User: The target is ribosome hibernation promoting factor from an Opitutae bacterium, possibly just one domain of it. Where does this nanobody sit on it?

Target: MKNNLIISGLHLDLTVPLKKLVHDKMEKIFKHQEKIIRARIELDHDARSSSHQNEFTAKGHLELKGATITISSSSENMYKSIDDLIEKLDRGLRRRARLRRVKRKQHSLQDLPTAA

Starting nanobody: QVQLVESGGGSVQAGGSLRLSCAASGSTVSNYAMGWFRQAPGKEREGVAALSGDGSITYYANSVKGRFTVSLDNAKNTVYLQMNSLKPEDTALYYCAAENDPDAADIDENGVDYWGQGTQVTVSA

A model of the two together, with the target as the first chain:
Amino acid sequence: MKNNLIISGLHLDLTVPLKKLVHDKMEKIFKHQEKIIRARIELDHDARSSSHQNEFTAKGHLELKGATITISSSSENMYKSIDDLIEKLDRGLRRRARLRRVKRKQHSLQDLPTAA
Amino acid sequence: QVQLVESGGGSVQAGGSLRLSCAASGSTVSNYAMGWFRQAPGKEREGVAALSGDGSITYYANSVKGRFTVSLDNAKNTVYLQMNSLKPEDTALYYCAAENDPDAADIDENGVDYWGQGTQVTVSA
């Protein structure tokens, strides 16, 4: 299945290895998660940050059916920020899928007529 | 165990803005994933926006994306919903909601553990 993924950089060189890393991690997300219509991953290096903990930011904007998720992670290392972003995305999407299954099951049971 | 009280509702003409407030007590809002839901007359309650406890995760229903912004003020222990470019379709009773897992921000009411009483928003053409 084709995945609609856009990767962009702000204040950094978006190198081929960095694009590949993000692409490979996101491909695993697409494979095992709720249907994602579109994803944009933005990578930012703020060299003027007063805190090294905020020097590198990875932000994800995911379009799902009915909703949009925005997730952000900042750290002293771009690879760490990407890893944290992906972990948050995966956890949030798995939880959303579980909650929707529970709601669907409860609604289906409420719709069934009680045997007379 | 958190108590939630909404305020800031009212009547406004289409195109206007309102800011809803959700004051929390009994616990710190950053210990929860916070969200806003709404219910229009004759419709099911729907999720509008949600925010994780540390603010790193946000969800928006596509119907409000770009017009509404959820935010957190830790100093006031208060969650806000800034509503811009309001439409008559936004008319509803708006509820503040909290979920015990602060990392679990979502606009699915099945995850909600605590509800506010609601504040009315009415948007006239």

Reply: The site spans the target's strand and loop residues E63 to S72 and a basic helical face from K88 to H107. Every structure and binding outcome here is a computational prediction, not a measurement. Numbering is sequential along each chain, with no antibody scheme.

In and around CDR2, binder S56, T58, Y60 and N62 pair backbones with target S72, T70, T68 and G66. In CDR3, binder E99, D103 and D106 form salt bridges with the helix's arginines.

User: What does I57L/D103G/A104V do in the first round?

Reply: Predicted affinity falls sharply. Originally, binder I57 rests on target I71, D103 pairs with target R91, and A104 touches target R95. The mutant cannot be placed reliably, and no single mutation can be blamed. The starting design remains the parent sequence, the one each round builds on.

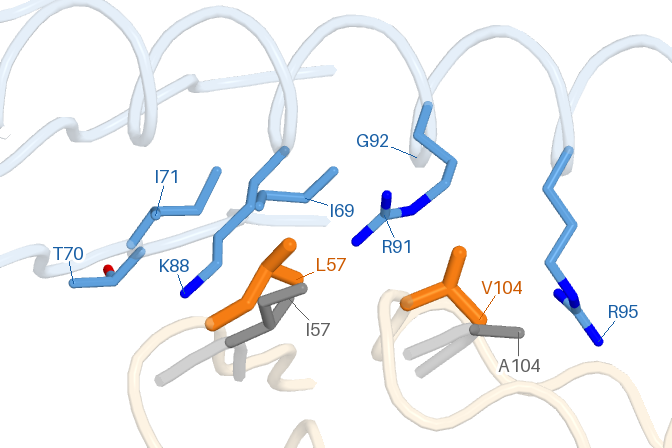
I57L and A104V beside target I71, R91 and R95, with old side chains gray, new ones orange and target residues blue. The close-ups each come from a single predicted structure, whose polar contacts are dashed; some don't hold up in repeat predictions, and the text doesn't count them.

User: And I57F alone?

Reply: It is predicted to weaken binding greatly and is dropped. Isoleucine packs against target I71, while phenylalanine yields no dependable complex. Its ring may be too bulky beside the paired strands.

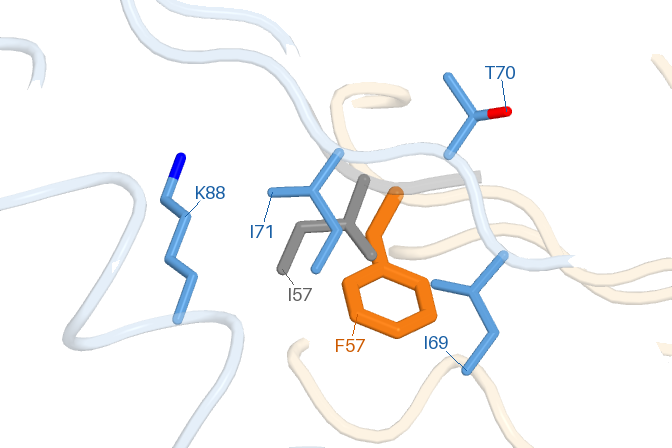
I57F near target I69, T70 and I71.

User: What about G111W, in CDR3?

Reply: By the model, this is far less likely to bind, so glycine stays. Glycine only grazes target R95 and L99. Tryptophan packs against L99 and salt bridges appear elsewhere, but binder N110 loses its hydrogen bond to the target L99 backbone. The large ring may displace the loop.

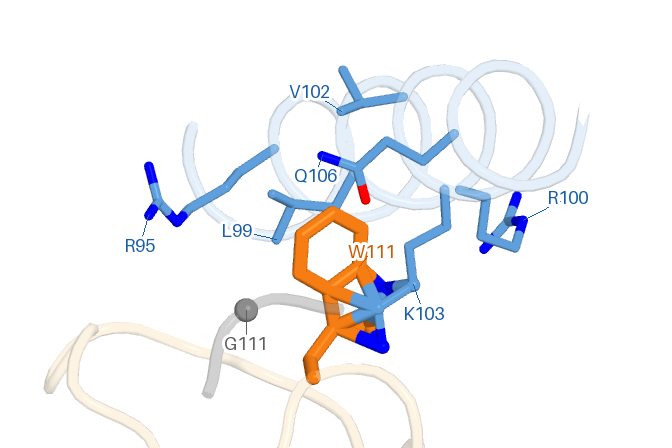
G111W with target R95, L99 and K103.

User: How does D106S fare?

Reply: Predicted affinity rises, making this the parent sequence. Aspartate forms salt bridges with target R95 and R96, whereas serine just brushes target L99. Binder N62 gains a hydrogen bond to the target T68 backbone. The contacts hardly explain the improvement; perhaps those bridges fail to repay the cost of stripping water from the charge.

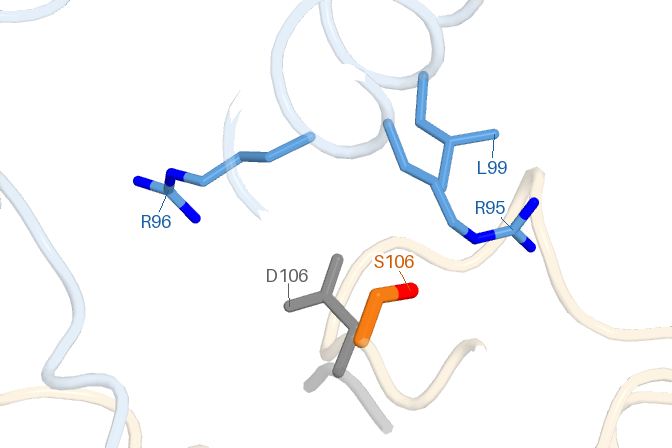
D106S beside target R95, R96 and L99.

User: What comes of E99H/D108F?

Reply: Predicted binding is much weaker, and the parent sequence stands. Binder E99 normally pairs with target R95, and D108 lies against target L99. The mutant has no trustworthy placement. Losing the acids beside a basic helix is a plausible cause, though the two effects cannot be separated.

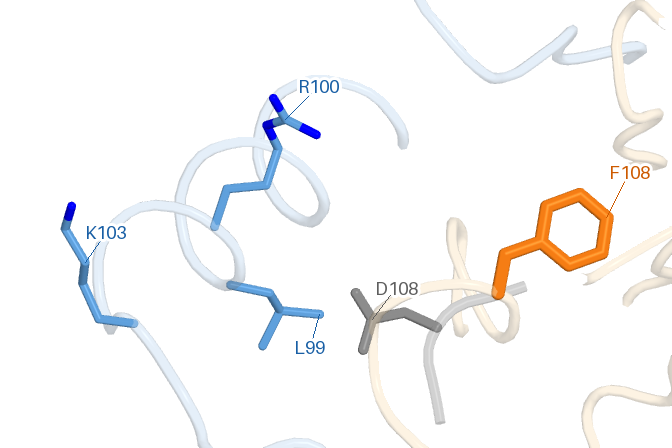
D108F near target L99, R100 and K103.

User: And I57T/D108G?

Reply: This pair is also predicted to weaken binding severely and is discarded. Threonine puts a polar group where isoleucine meets target I71, and glycine removes the side chain lying on target L99. Either could matter, but no reliable structure emerges.

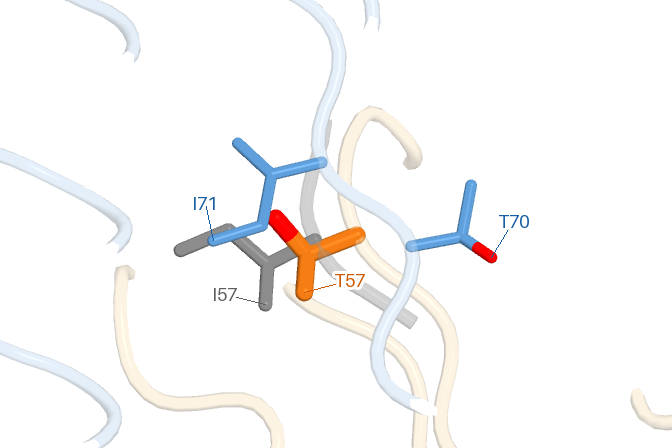
I57T beside target T70 and I71.

User: What happens with S56H/E99Y/D108Y?

Reply: Modelled affinity drops steeply, so none is kept. Rings replace the side chains that hydrogen-bond to target K88, pair with target R95 and touch target L99. The new contacts are uncertain; added bulk and lost negative charge are both possible causes.

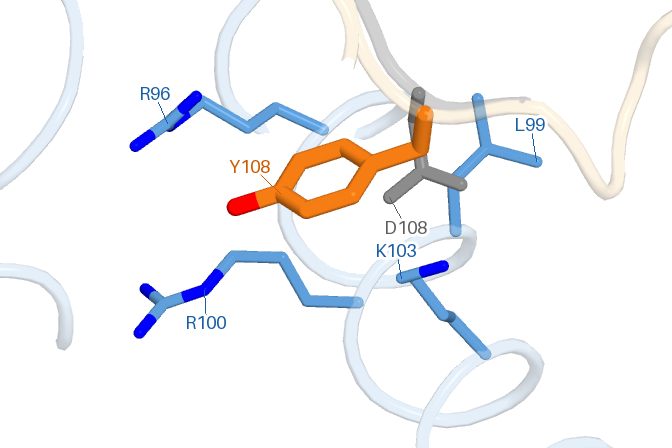
D108Y with target R96, L99, R100 and K103.

User: What about D108E?

Reply: Predicted affinity is essentially unchanged, and aspartate stays. Glutamate still touches target L99 and reaches target R96 and R100 to form salt bridges. However, binder A104, I107 and N110 each lose a contact, which may offset the gain.

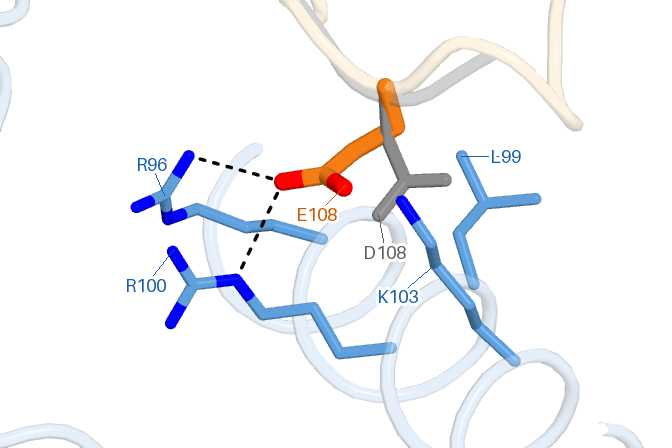
D108E among target R96, L99 and R100.

User: How does Y59M/G111A do?

Reply: It is predicted to strengthen binding, and both mutations join the parent sequence. Methionine keeps tyrosine's contact with target I69 and adds target A67. Alanine settles against target L99, which glycine scarcely reaches. Binder N62, A104 and I107 give up some contacts. Better nonpolar packing may outweigh that, although neither mutation can take the credit alone.

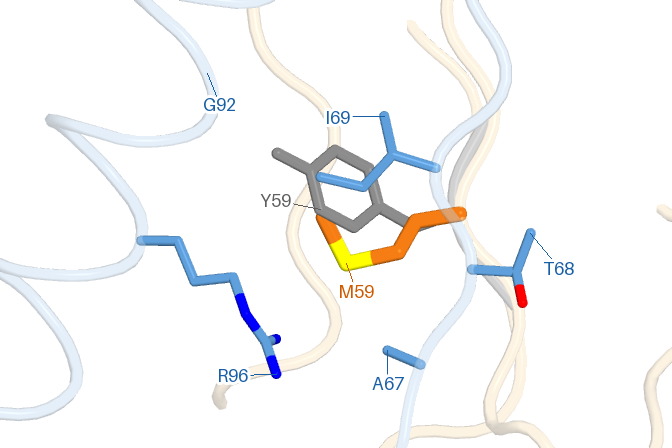
Y59M beside target A67, T68 and I69.

User: And S106D/A111T?

Reply: Predicted affinity falls, so the pair is set aside. Aspartate regains its bridges to target R95 and R96, and threonine touches target R95 as well as L99, but binder N110 loses a hydrogen bond to target Q106. This fits the earlier preference for serine at binder position 106, though threonine may contribute.

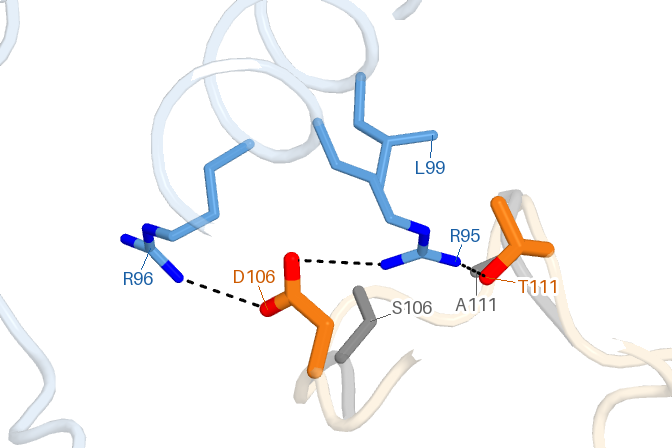
S106D and A111T near target R95, R96 and L99.

User: What does A111Y do by itself?

Reply: The model makes binding far less likely, and alanine is retained. Tyrosine keeps the target L99 contact, lies against target R95 and hydrogen-bonds to its backbone, while binder N110 lets go of target Q106. As with tryptophan, a large ring here seems to disturb its neighbor.

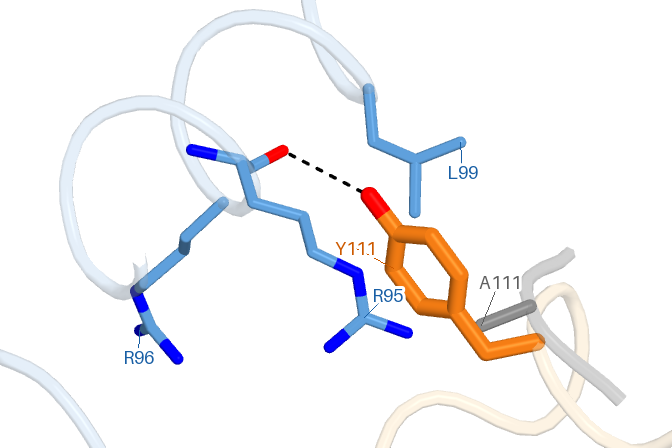
A111Y with target R95, R96 and L99.

User: What about S56T/A104L?

Reply: Expected binding stays about level, leaving the parent sequence as it is. Threonine preserves serine's backbone bond to target S72. Leucine adds target G92 to alanine's contact with target R95, without evident benefit in this pairing.

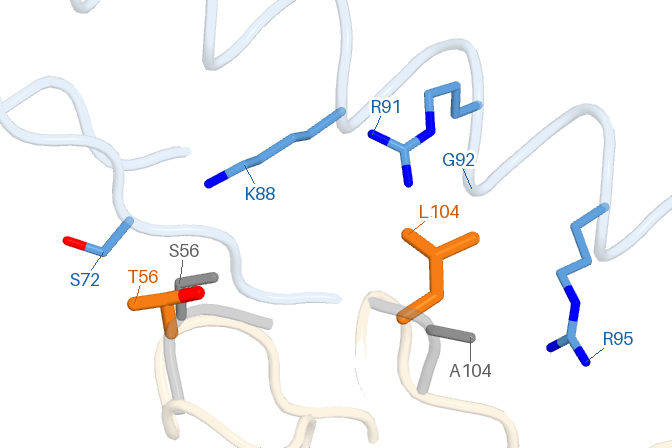
S56T and A104L near target S72, G92 and R95.

User: And T58V/D103E?

Reply: Predicted affinity holds steady, and neither is adopted. Valine maintains the bond to target T70, which uses only backbone atoms. Glutamate forms a salt bridge with target R91, which aspartate hardly reaches in this parent sequence, but water may compete for such a pairing.

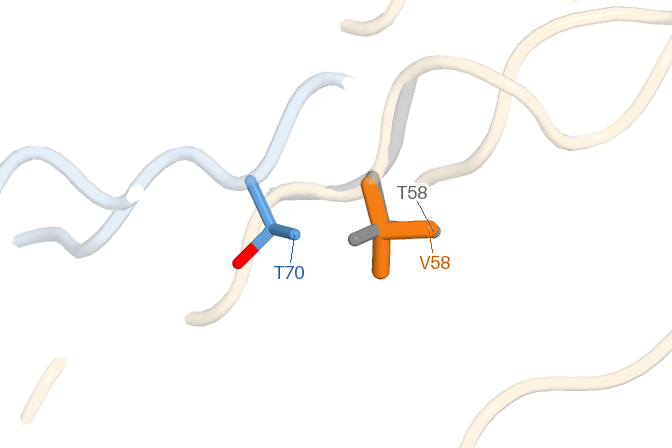
T58V beside target T70.

User: What is the result of I57S/T58N/A111Y?

Reply: A large loss of predicted affinity rules it out. Serine still touches target I71, asparagine keeps the backbone bond to target T70, and tyrosine covers target R95 as well as L99. A111Y is damaging alone and may be explanation enough, leaving the other two unresolved.

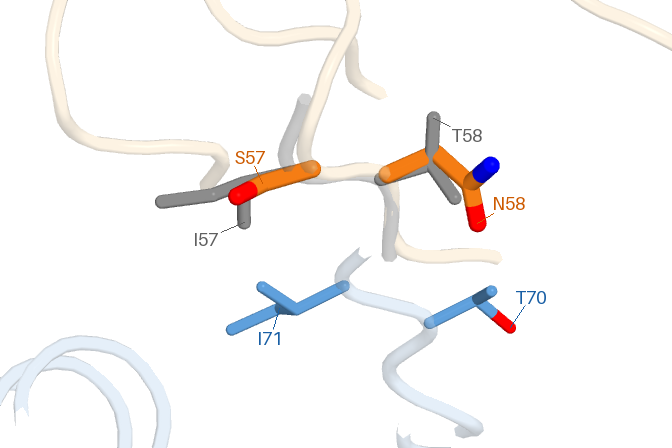
I57S and T58N with target T70 and I71.

User: How about a round with I57V/A104L/A105G?

Reply: This variant is more likely to bind, by the model, and becomes the parent sequence. Valine retains the packing on target I71. Leucine lies against target R91, whereas alanine meets target R95. Binder position 105, previously without a stable contact, now hydrogen-bonds through its backbone to target R95.

Binder S56, N62 and D103 also gain polar contacts with target K88, A67 and R91, while binder M59 leaves target A67. Glycine may let CDR3 settle differently, but its effect is not isolated.

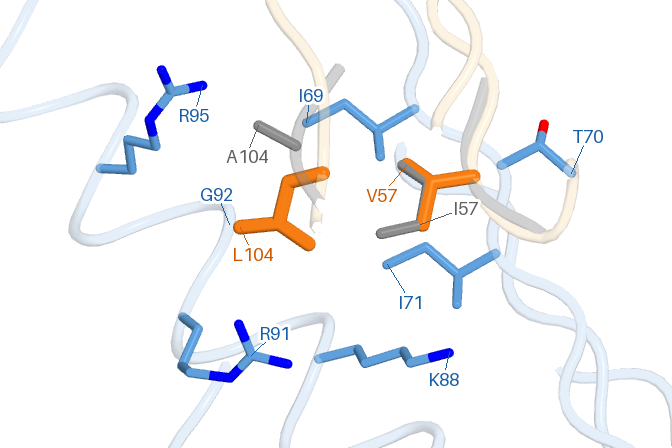
I57V and A104L beside target I71, R91 and R95.

User: And T58Q/M59Y/G105D?

Reply: Binding is predicted to weaken greatly, and the parent sequence is kept. These mutations alter residues that meet target T70, I69 and R95, and no credible complex results. Aspartate might disfavor a backbone shape that glycine allows, but the cause is unresolved.

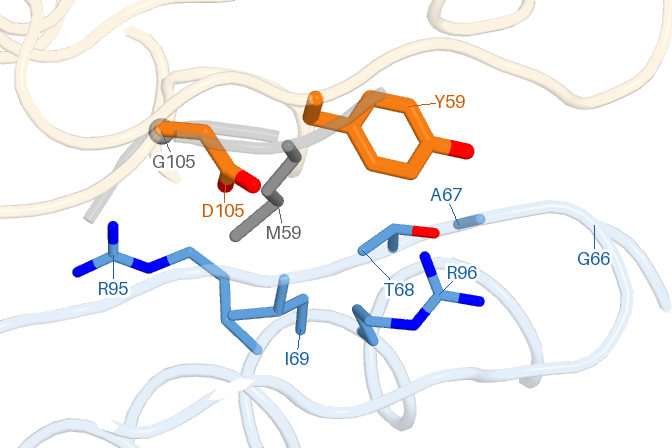
M59Y and G105D near target A67, I69 and R95.

User: Which design is best overall?

Reply: It is I57V/Y59M/A104L/A105G/D106S/G111A, with a confidently modelled interface and far better predicted binding than the start.

Final nanobody: QVQLVESGGGSVQAGGSLRLSCAASGSTVSNYAMGWFRQAPGKEREGVAALSGDGSVTMYANSVKGRFTVSLDNAKNTVYLQMNSLKPEDTALYYCAAENDPDLGSIDENAVDYWGQGTQVTVSA

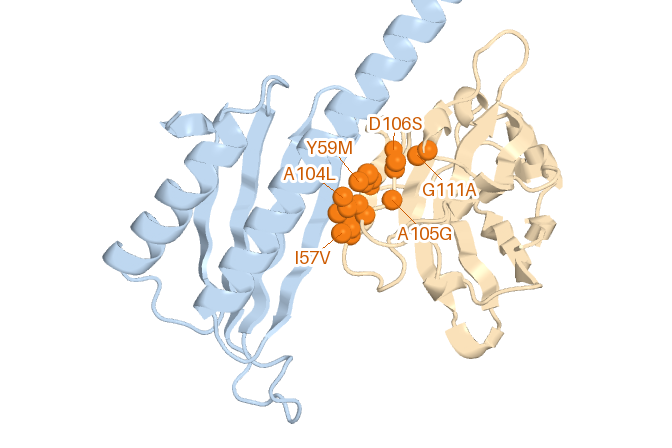
The whole final complex, with the target pale blue, the binder pale orange and side chains that differ from the start as orange spheres.

User: What does this target want from a binder?

Reply: The predictions favor backbone pairing along the target's strand and loop through binder positions 56, 58, 60 and 62. Beside it, they favor nonpolar side chains of moderate size: valine or isoleucine at 57 against target I71, and methionine at 59 against target I69.

On the helix, the favored design keeps binder E99 and D103 paired with target R95 and R91, an acid at 108 lying on target L99, and N110 bonded to target Q106. It has serine at 106, along with leucine at 104, glycine at 105 and alanine at 111, though those three, like V57 and M59, are supported only in combinations.

The predictions disfavor aromatic rings at binder positions 57 and 111 and, less certainly, removing the acids at 99 and 108. Extra salt bridges do not reliably raise predicted affinity, even against this arginine-rich helix.